# Design review: a nanobody against a bacterial cupin domain

The starting design was a 121-residue nanobody (VHH) set against a bacterial cupin type-2 domain-containing protein.

Target sequence: MRSILTSRVVGATGSVNFIDLTVVPSGSDIGVHTHADDNEEIYVVVSGTATMMVDGRRIAVSAGDVVVNRPGGTHGLWNTGAEELRLVVIEVPVGARGRAGS

Starting nanobody: EVQLVESGGGLVQPGGSLRLSCAASGSTSNTFRSAWYRQAPGKGRELVAGISDEGSTDYADSVKGRFTISRDNAKNTLYLQMNSLRPEDTAVYYCAFFKIYGGNSDGGTYWGQGTLVTVSS

Folding the sequences together gives this model.
Amino acid sequence: MRSILTSRVVGATGSVNFIDLTVVPSGSDIGVHTHADDNEEIYVVVSGTATMMVDGRRIAVSAGDVVVNRPGGTHGLWNTGAEELRLVVIEVPVGARGRAGS
Amino acid sequence: EVQLVESGGGLVQPGGSLRLSCAASGSTSNTFRSAWYRQAPGKGRELVAGISDEGSTDYADSVKGRFTISRDNAKNTLYLQMNSLRPEDTAVYYCAFFKIYGGNSDGGTYWGQGTLVTVSS
Repeated sequence: MRSILTSRVVGATGSVNFIDLTVVPSGSDIGVHTHADDNEEIYVVVSGTATMMVDGRRIAVSAGDVVVNRPGGTHGLWNTGAEELRLVVIEVPVGARGRAGS
Repeated sequence: EVQLVESGGGLVQPGGSLRLSCAASGSTSNTFRSAWYRQAPGKGRELVAGISDEGSTDYADSVKGRFTISRDNAKNTLYLQMNSLRPEDTAVYYCAFFKIYGGNSDGGTYWGQGTLVTVSS
């Protein structure tokens, strides 16, 4: 399995938990997982292409696309393209659907 | 749970042809894409050709017009027809199946062990 690389560009201030640059080599994947209820993740595709699964729906993504991965949703990402995929991942906290202790 | 075995590699002269096979055993359900990758000595692994579960194909620019990906669903086998081979095609070729989550198997990408293609005069 080929490793992905994630760099935390800047610890965000205010309402954003983090902003990361993630590099996914061709043929690598982030894996399918169910997201926590206390945040959403925004993927901004900077360059390259990939296939995503978002809540059971398969979509193709490319540079300029923005995908919002909802709190409690299930998503995965595969770099099915020829070039490395570069994306910015932004995590934003949301309200109490995933309260601690639930 | 899915096992992939490549075959068909070998030594061939420039201009020659080879056909690679990737036999899949075990569960191939939830596979949405199959592809051939290659890795030359000292280089990273690169995509050569892919085919989706709907039959759409894509190729690296360096092989377009020379290589053809295909599959036989009845035989559960992926193929790569390589024509007009060049020394720069020398690499270990891997097949890959891209699987969505299913059963006890992890979602992700599954790889064979590779088959060596050497193009040399």

All structures and binding outcomes here were predicted by a model, and none was measured in an assay. Residues are numbered sequentially along each chain, not by an antibody scheme.

The nanobody lay across several target strands and their adjoining loops. In CDR1, F32 rested against target T51, R58, W78 and T80, while R33 hydrogen-bonded to the backbone of T80. In CDR2, D53 and E54 formed salt bridges with target R58. In CDR3, F98 touched target G27, W78 and T80, I100 met M53, Y101 met V32, and T109 hydrogen-bonded to G27 and D29. The framework also took part, with Y37 against target S26 and G27, W111 against G27, and L47 against A82.

Each variant was made from, and compared with, the best design up to that point, called the parent sequence.

## 1. R33H

According to the structural model, R33H sharply decreased binding to the target. In CDR1, R33 had lain against target T80 and hydrogen-bonded to its backbone. With histidine, the nanobody could not be placed reliably. The shorter side chain may have missed a bond that mattered in this background. The starting design remained the parent sequence.

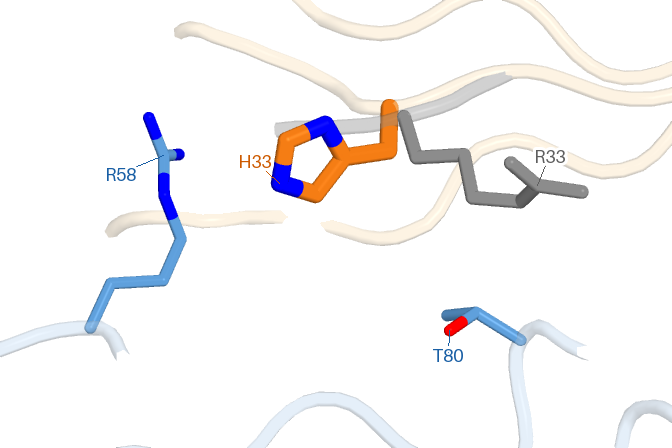
R33H near target R58 and T80, with the variant overlaid on the earlier pose, the old side chain in gray, the new one in orange and target residues in blue. Each close-up shows one of several predicted models, with close polar atoms joined by dashes; some don't hold up in repeat predictions, and the text doesn't count them.

## 2. K99Y

Predicted affinity for the target improved after K99Y. Lysine and tyrosine alike only grazed target W78 from this CDR3 position. Nearby, binder I100 gained contact with W78, while F32 lost target T80, F98 lost G27, and Y37 lost its hydrogen bond to the G27 backbone. These shifts did not clearly explain the gain. K99Y was carried forward.

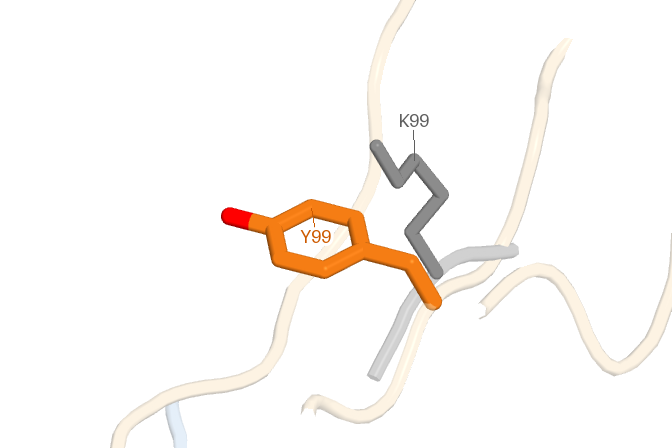
K99Y, with no target residue close enough to be drawn.

## 3. E54R

The modeled complex suggested that E54R left binding about where it was. By now, E54 in CDR2 only brushed target R58, and the arginine made no lasting contact. Since even a charge reversal was tolerated, this position probably contributed little. The parent sequence was kept.

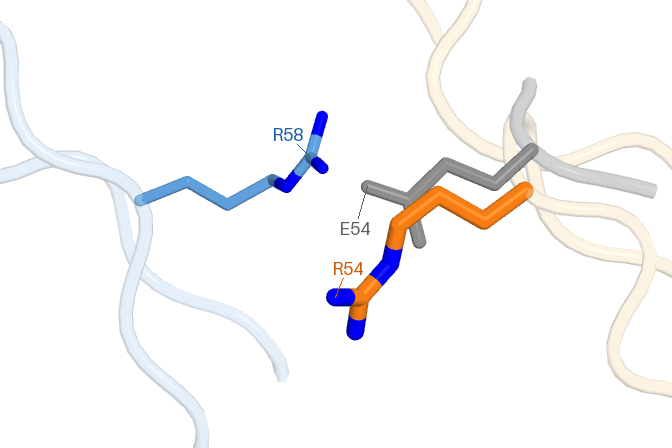
E54R and target R58.

## 4. N104R

The predicted effect of N104R on binding was negative. N104 in CDR3 had rested against target T74, whereas arginine found no stable partner. A compact polar side chain may have fitted this spot better than a long, flexible, charged one. The change was dropped.

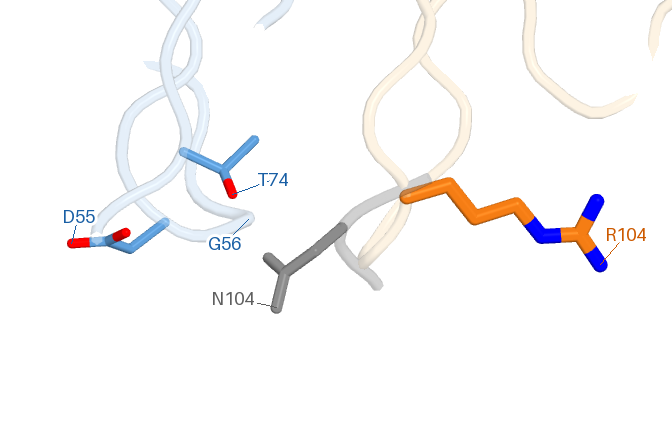
N104R with target D55, G56 and T74.

## 5. F98I

With F98I, the modeled association with the target seemed to deteriorate badly. F98 in CDR3 had sat against target W78 and T80, and the variant had no dependable binding position. Isoleucine is hydrophobic too, but its shorter, branched shape probably could not replace a flat ring against that surface. F98 stayed.

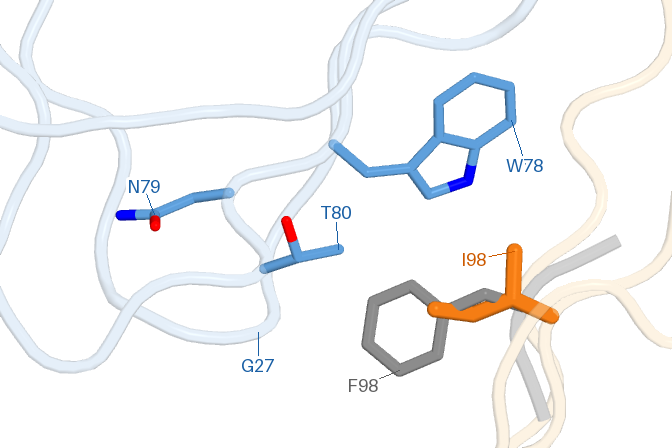
F98I overlaid on the earlier pose, with target G27, W78, N79 and T80.

## 6. R33F, I100P and D106P

According to the model, R33F, I100P and D106P together decreased binding. F33 still touched target T80 but could not hydrogen-bond to it. I100 had covered target M53, R58 and W78, while proline merely skimmed M53. Position 106 lost its faint contact with target V32.

Binder G108 also lost a backbone hydrogen bond to target W78, although F98 picked up G27 and Y101 picked up V32. Thinner coverage around W78 was a plausible cause, but no single change could be blamed. None was kept.

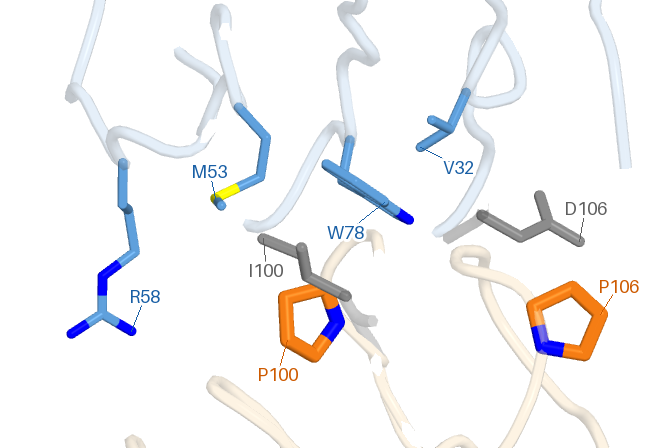
I100P and D106P with target V32, M53, R58 and W78.

## 7. F32Y and R33G

Predicted affinity fell steeply after F32Y and R33G. The model no longer settled on a placement for the nanobody. Tyrosine added a hydroxyl to the ring that had lain against target T51, R58 and W78, while glycine removed the side chain bonded to T80 and may have loosened CDR1. Either could have been responsible, and both were discarded.

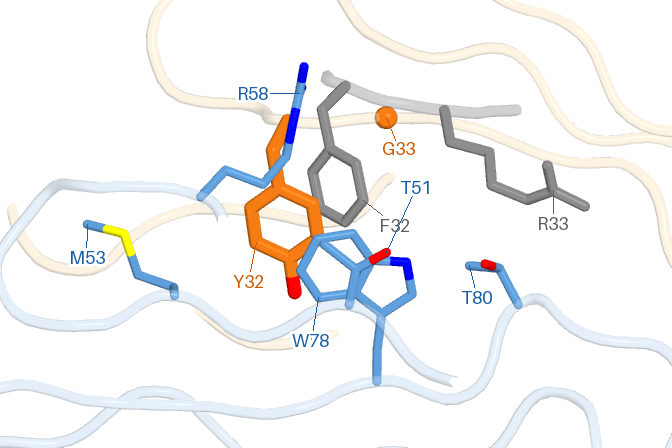
F32Y and R33G with target T51, M53, R58, W78 and T80.

## 8. F32I and G103L

The modeled complex suggested that F32I with G103L greatly loosened binding, leaving the nanobody's position uncertain. Isoleucine removed the CDR1 ring from target T51, R58 and W78. G103 had made no persistent target contact, but glycine permits backbone turns that leucine disfavors, so CDR3 might have suffered too. The two effects could not be separated, and the parent sequence stood.

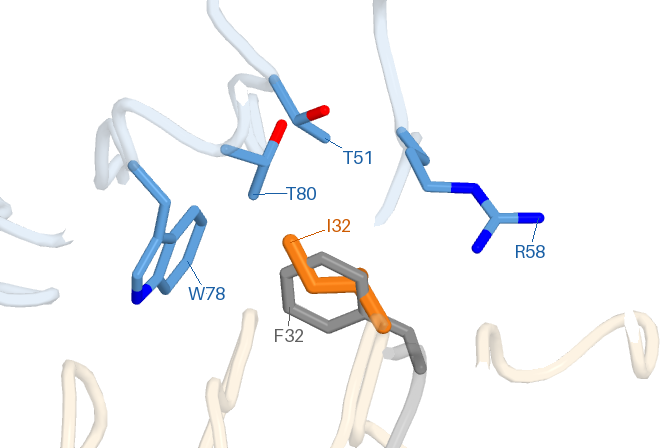
F32I with target T51, R58, W78 and T80.

## 9. D53W

The computed effect of D53W on binding was strongly negative. D53 in CDR2 had formed a salt bridge with target R58, and the tryptophan variant gave no trustworthy complex. Lost charge pairing, added bulk or both could account for this. Together with E54R, it suggested that D53 was the more important of the neighboring acids. D53 was retained.

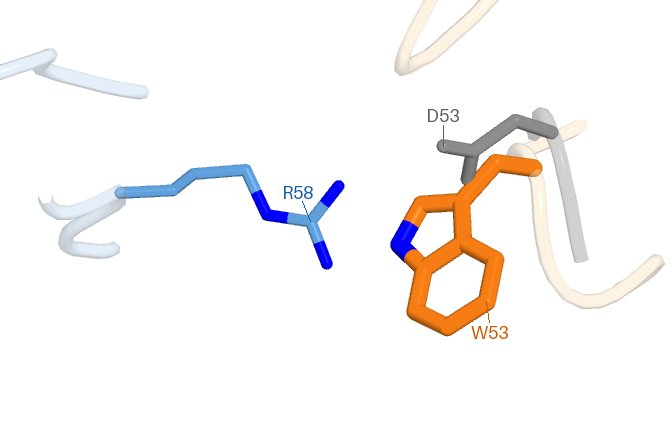
D53W and target R58.

## 10. F98Y

With F98Y, the predicted association seemed to weaken, though less than with F98I. Tyrosine kept the contacts with target W78 and T80, so these did not explain the loss. The ring apparently preserved the fit, while its hydroxyl may have been crowded or costly to bury. Phenylalanine was kept.

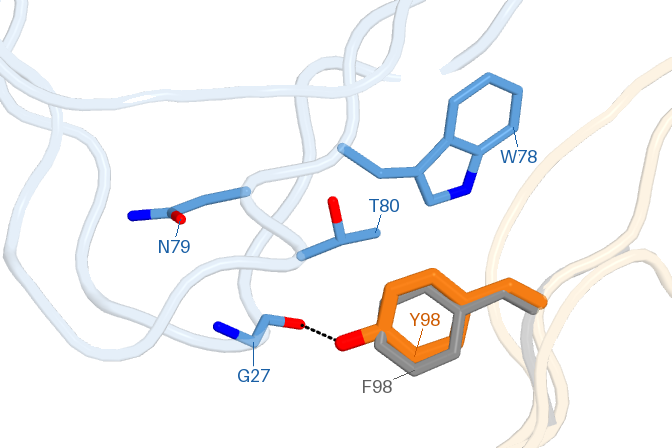
F98Y with target G27, W78, N79 and T80.

## 11. G108L

According to the structural model, G108L severely decreased binding. G108 in CDR3 had made a backbone hydrogen bond to target W78, and with leucine no convincing arrangement emerged. That close approach may have required the absence of a side chain, or a backbone shape that favors glycine. The change was rejected.

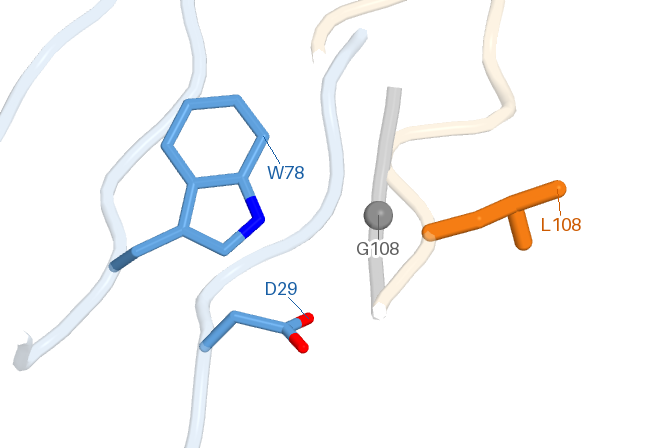
G108L with target D29 and W78.

## 12. I100F

Computed affinity for the target rose after I100F. Isoleucine had touched target M53, R58 and W78. Phenylalanine kept M53 and W78 and reached G56 in place of R58, while binder F98 regained target G27. A broad aromatic ring probably suited the methionine and tryptophan surface better than a branched chain. This variant, carrying K99Y and I100F, became the parent sequence.

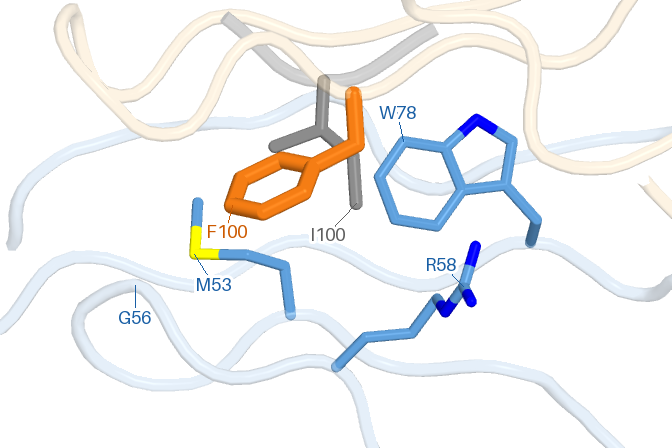
I100F with target M53, G56, R58 and W78.

## 13. D106P

The modeled complex suggested that D106P alone loosened binding. Proline sat more fully against target V32 than aspartate had. Binder F32 regained target T80, and F100 traded G56 for R58. The contacts offered no clear reason for the decline, a reminder that added contact need not mean a better design. The variant was set aside.

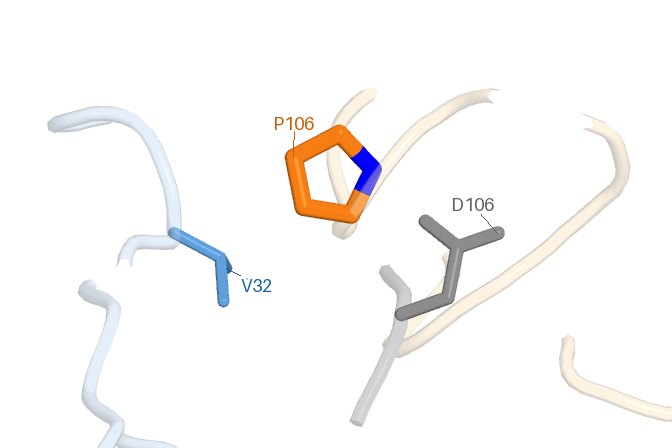
D106P and target V32.

## 14. Y99K, D106P and T109V

The combined effect of Y99K, D106P and T109V on predicted binding was positive. The restored K99 hydrogen-bonded to target W78 through the backbone, where tyrosine had made only glancing contact. P106, like the aspartate, just brushed target V32. T109 had hydrogen-bonded to target D29, and valine, similar in shape but nonpolar, lay along G27, S28 and D29 with a backbone hydrogen bond to D29.

Binder Y37 gained hydrogen bonds to target S26 and the G27 backbone, F32 regained T80, and F100 lost G56. CDR3 may have seated better along the strands. D106P alone had been unfavorable, so the other changes or their combination probably supplied the gain. All three were carried forward.

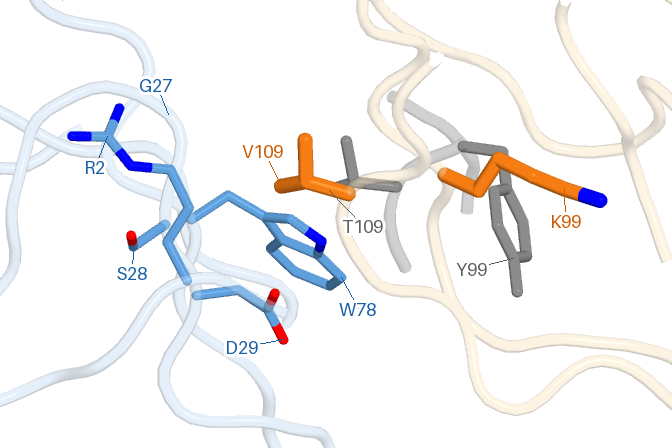
T109V and Y99K with target R2, G27, S28, D29 and W78.

## 15. R33H and Y101P

With R33H and Y101P, the modeled association seemed to improve. H33 touched target T80 without arginine's hydrogen bond. Y101 had contacted target V32, M53, T74 and H75 and hydrogen-bonded to the T74 backbone. Proline kept V32 and M53, gave up the rest and added W78, while binder F32 gained target R58.

Proline may have both fitted this hydrophobic patch and stiffened CDR3. R33H had fared very poorly in the starting design, so its effect apparently depended on context or was outweighed here. Neither change was isolated in this background, and both entered the parent sequence.

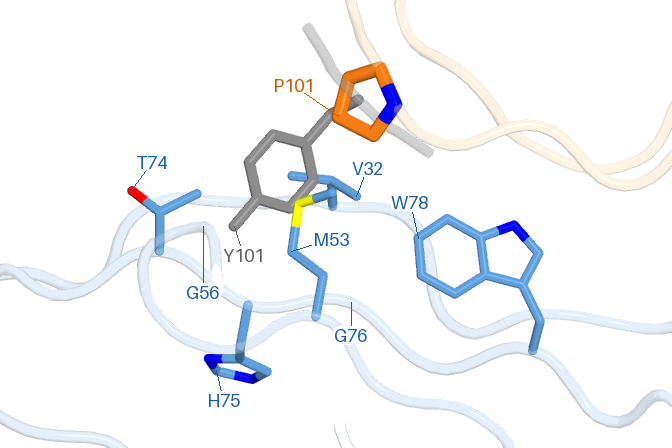
Y101P with target V32, M53, G56, T74, H75, G76 and W78.

## 16. P101L

According to the model, P101L greatly decreased binding. Leucine retained only target V32, losing M53 and W78. Binder F32 also lost target R58, and F100 lost T51. Hydrophobicity alone was evidently insufficient, and proline's compact ring or backbone restraint probably helped position its neighbors. P101 stayed.

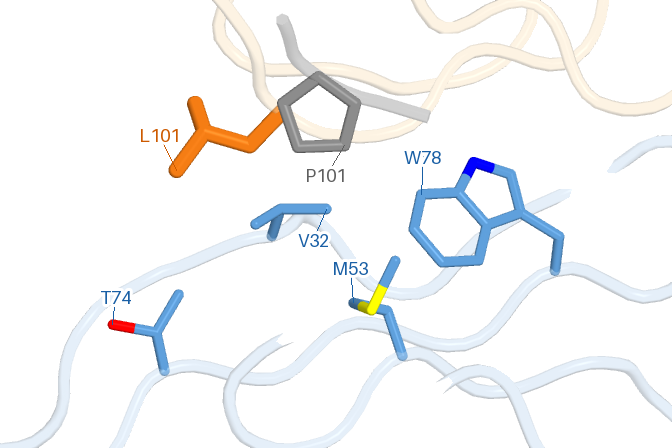
P101L with target V32, M53, T74 and W78.

## 17. F32L

Predicted affinity was reduced after F32L. Leucine kept target T51 and W78 but did not reach R58 or T80. Binder F100 lost target T51, although V109 gained S28. This isolated change suggested that phenylalanine's broad ring was needed to span the patch, consistent with the earlier F32I combination. It was not adopted.

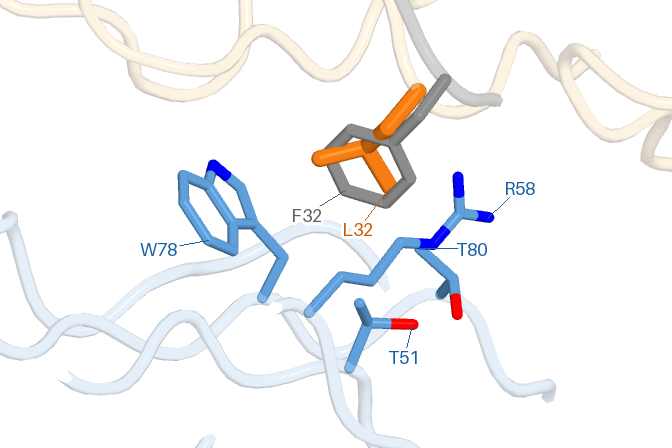
F32L with target T51, R58, W78 and T80.

## The resulting design

The best design was variant 15, carrying R33H, I100F, Y101P, D106P and T109V, with position 99 back at lysine. It was predicted to bind far better than the start, with a confidently modeled interface.

Final nanobody: EVQLVESGGGLVQPGGSLRLSCAASGSTSNTFHSAWYRQAPGKGRELVAGISDEGSTDYADSVKGRFTISRDNAKNTLYLQMNSLRPEDTAVYYCAFFKFPGGNSPGGVYWGQGTLVTVSS

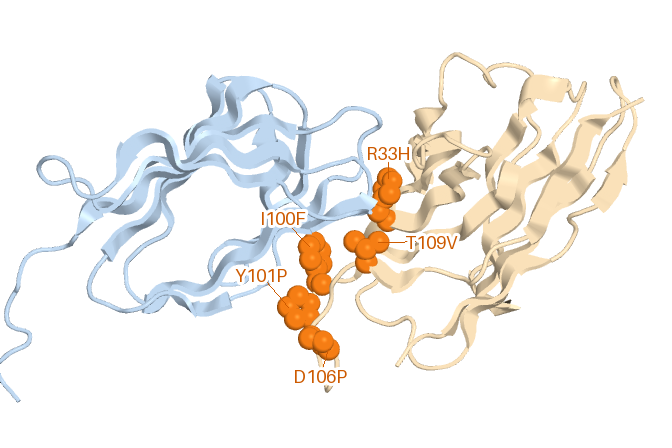
The whole final complex, with the target in pale blue, the binder in pale orange and side chains that differ from the start as orange spheres.

## What the predictions favored

The interface centered on target W78 and the surrounding T51, M53, V32 and T80. The predictions favored phenylalanine at binder positions 32, 98 and 100 and proline at 101 to cover this surface. They also favored aspartate at 53 opposite target R58 and glycine at 108, whose backbone, like that of K99, bonded to W78.

Along target S26 to D29, the preferred design used framework Y37 and W111 with V109, although valine was only tested in combination, as was the retained proline at 106 in its favorable setting. Positions 33, 99 and 106 appeared context-dependent, and 54 tolerated a charge reversal. Binder R45 remained near the like-charged target R2, a possible repulsion that went untested.

The predictions argued against aliphatic replacements for F32 or F98, a hydroxyl on F98, leucine at 101 or 108, tryptophan at 53 and arginine at 104. Overall, they favored aromatic rings and a closely fitted CDR3 around target W78, with the salt bridge to R58 preserved.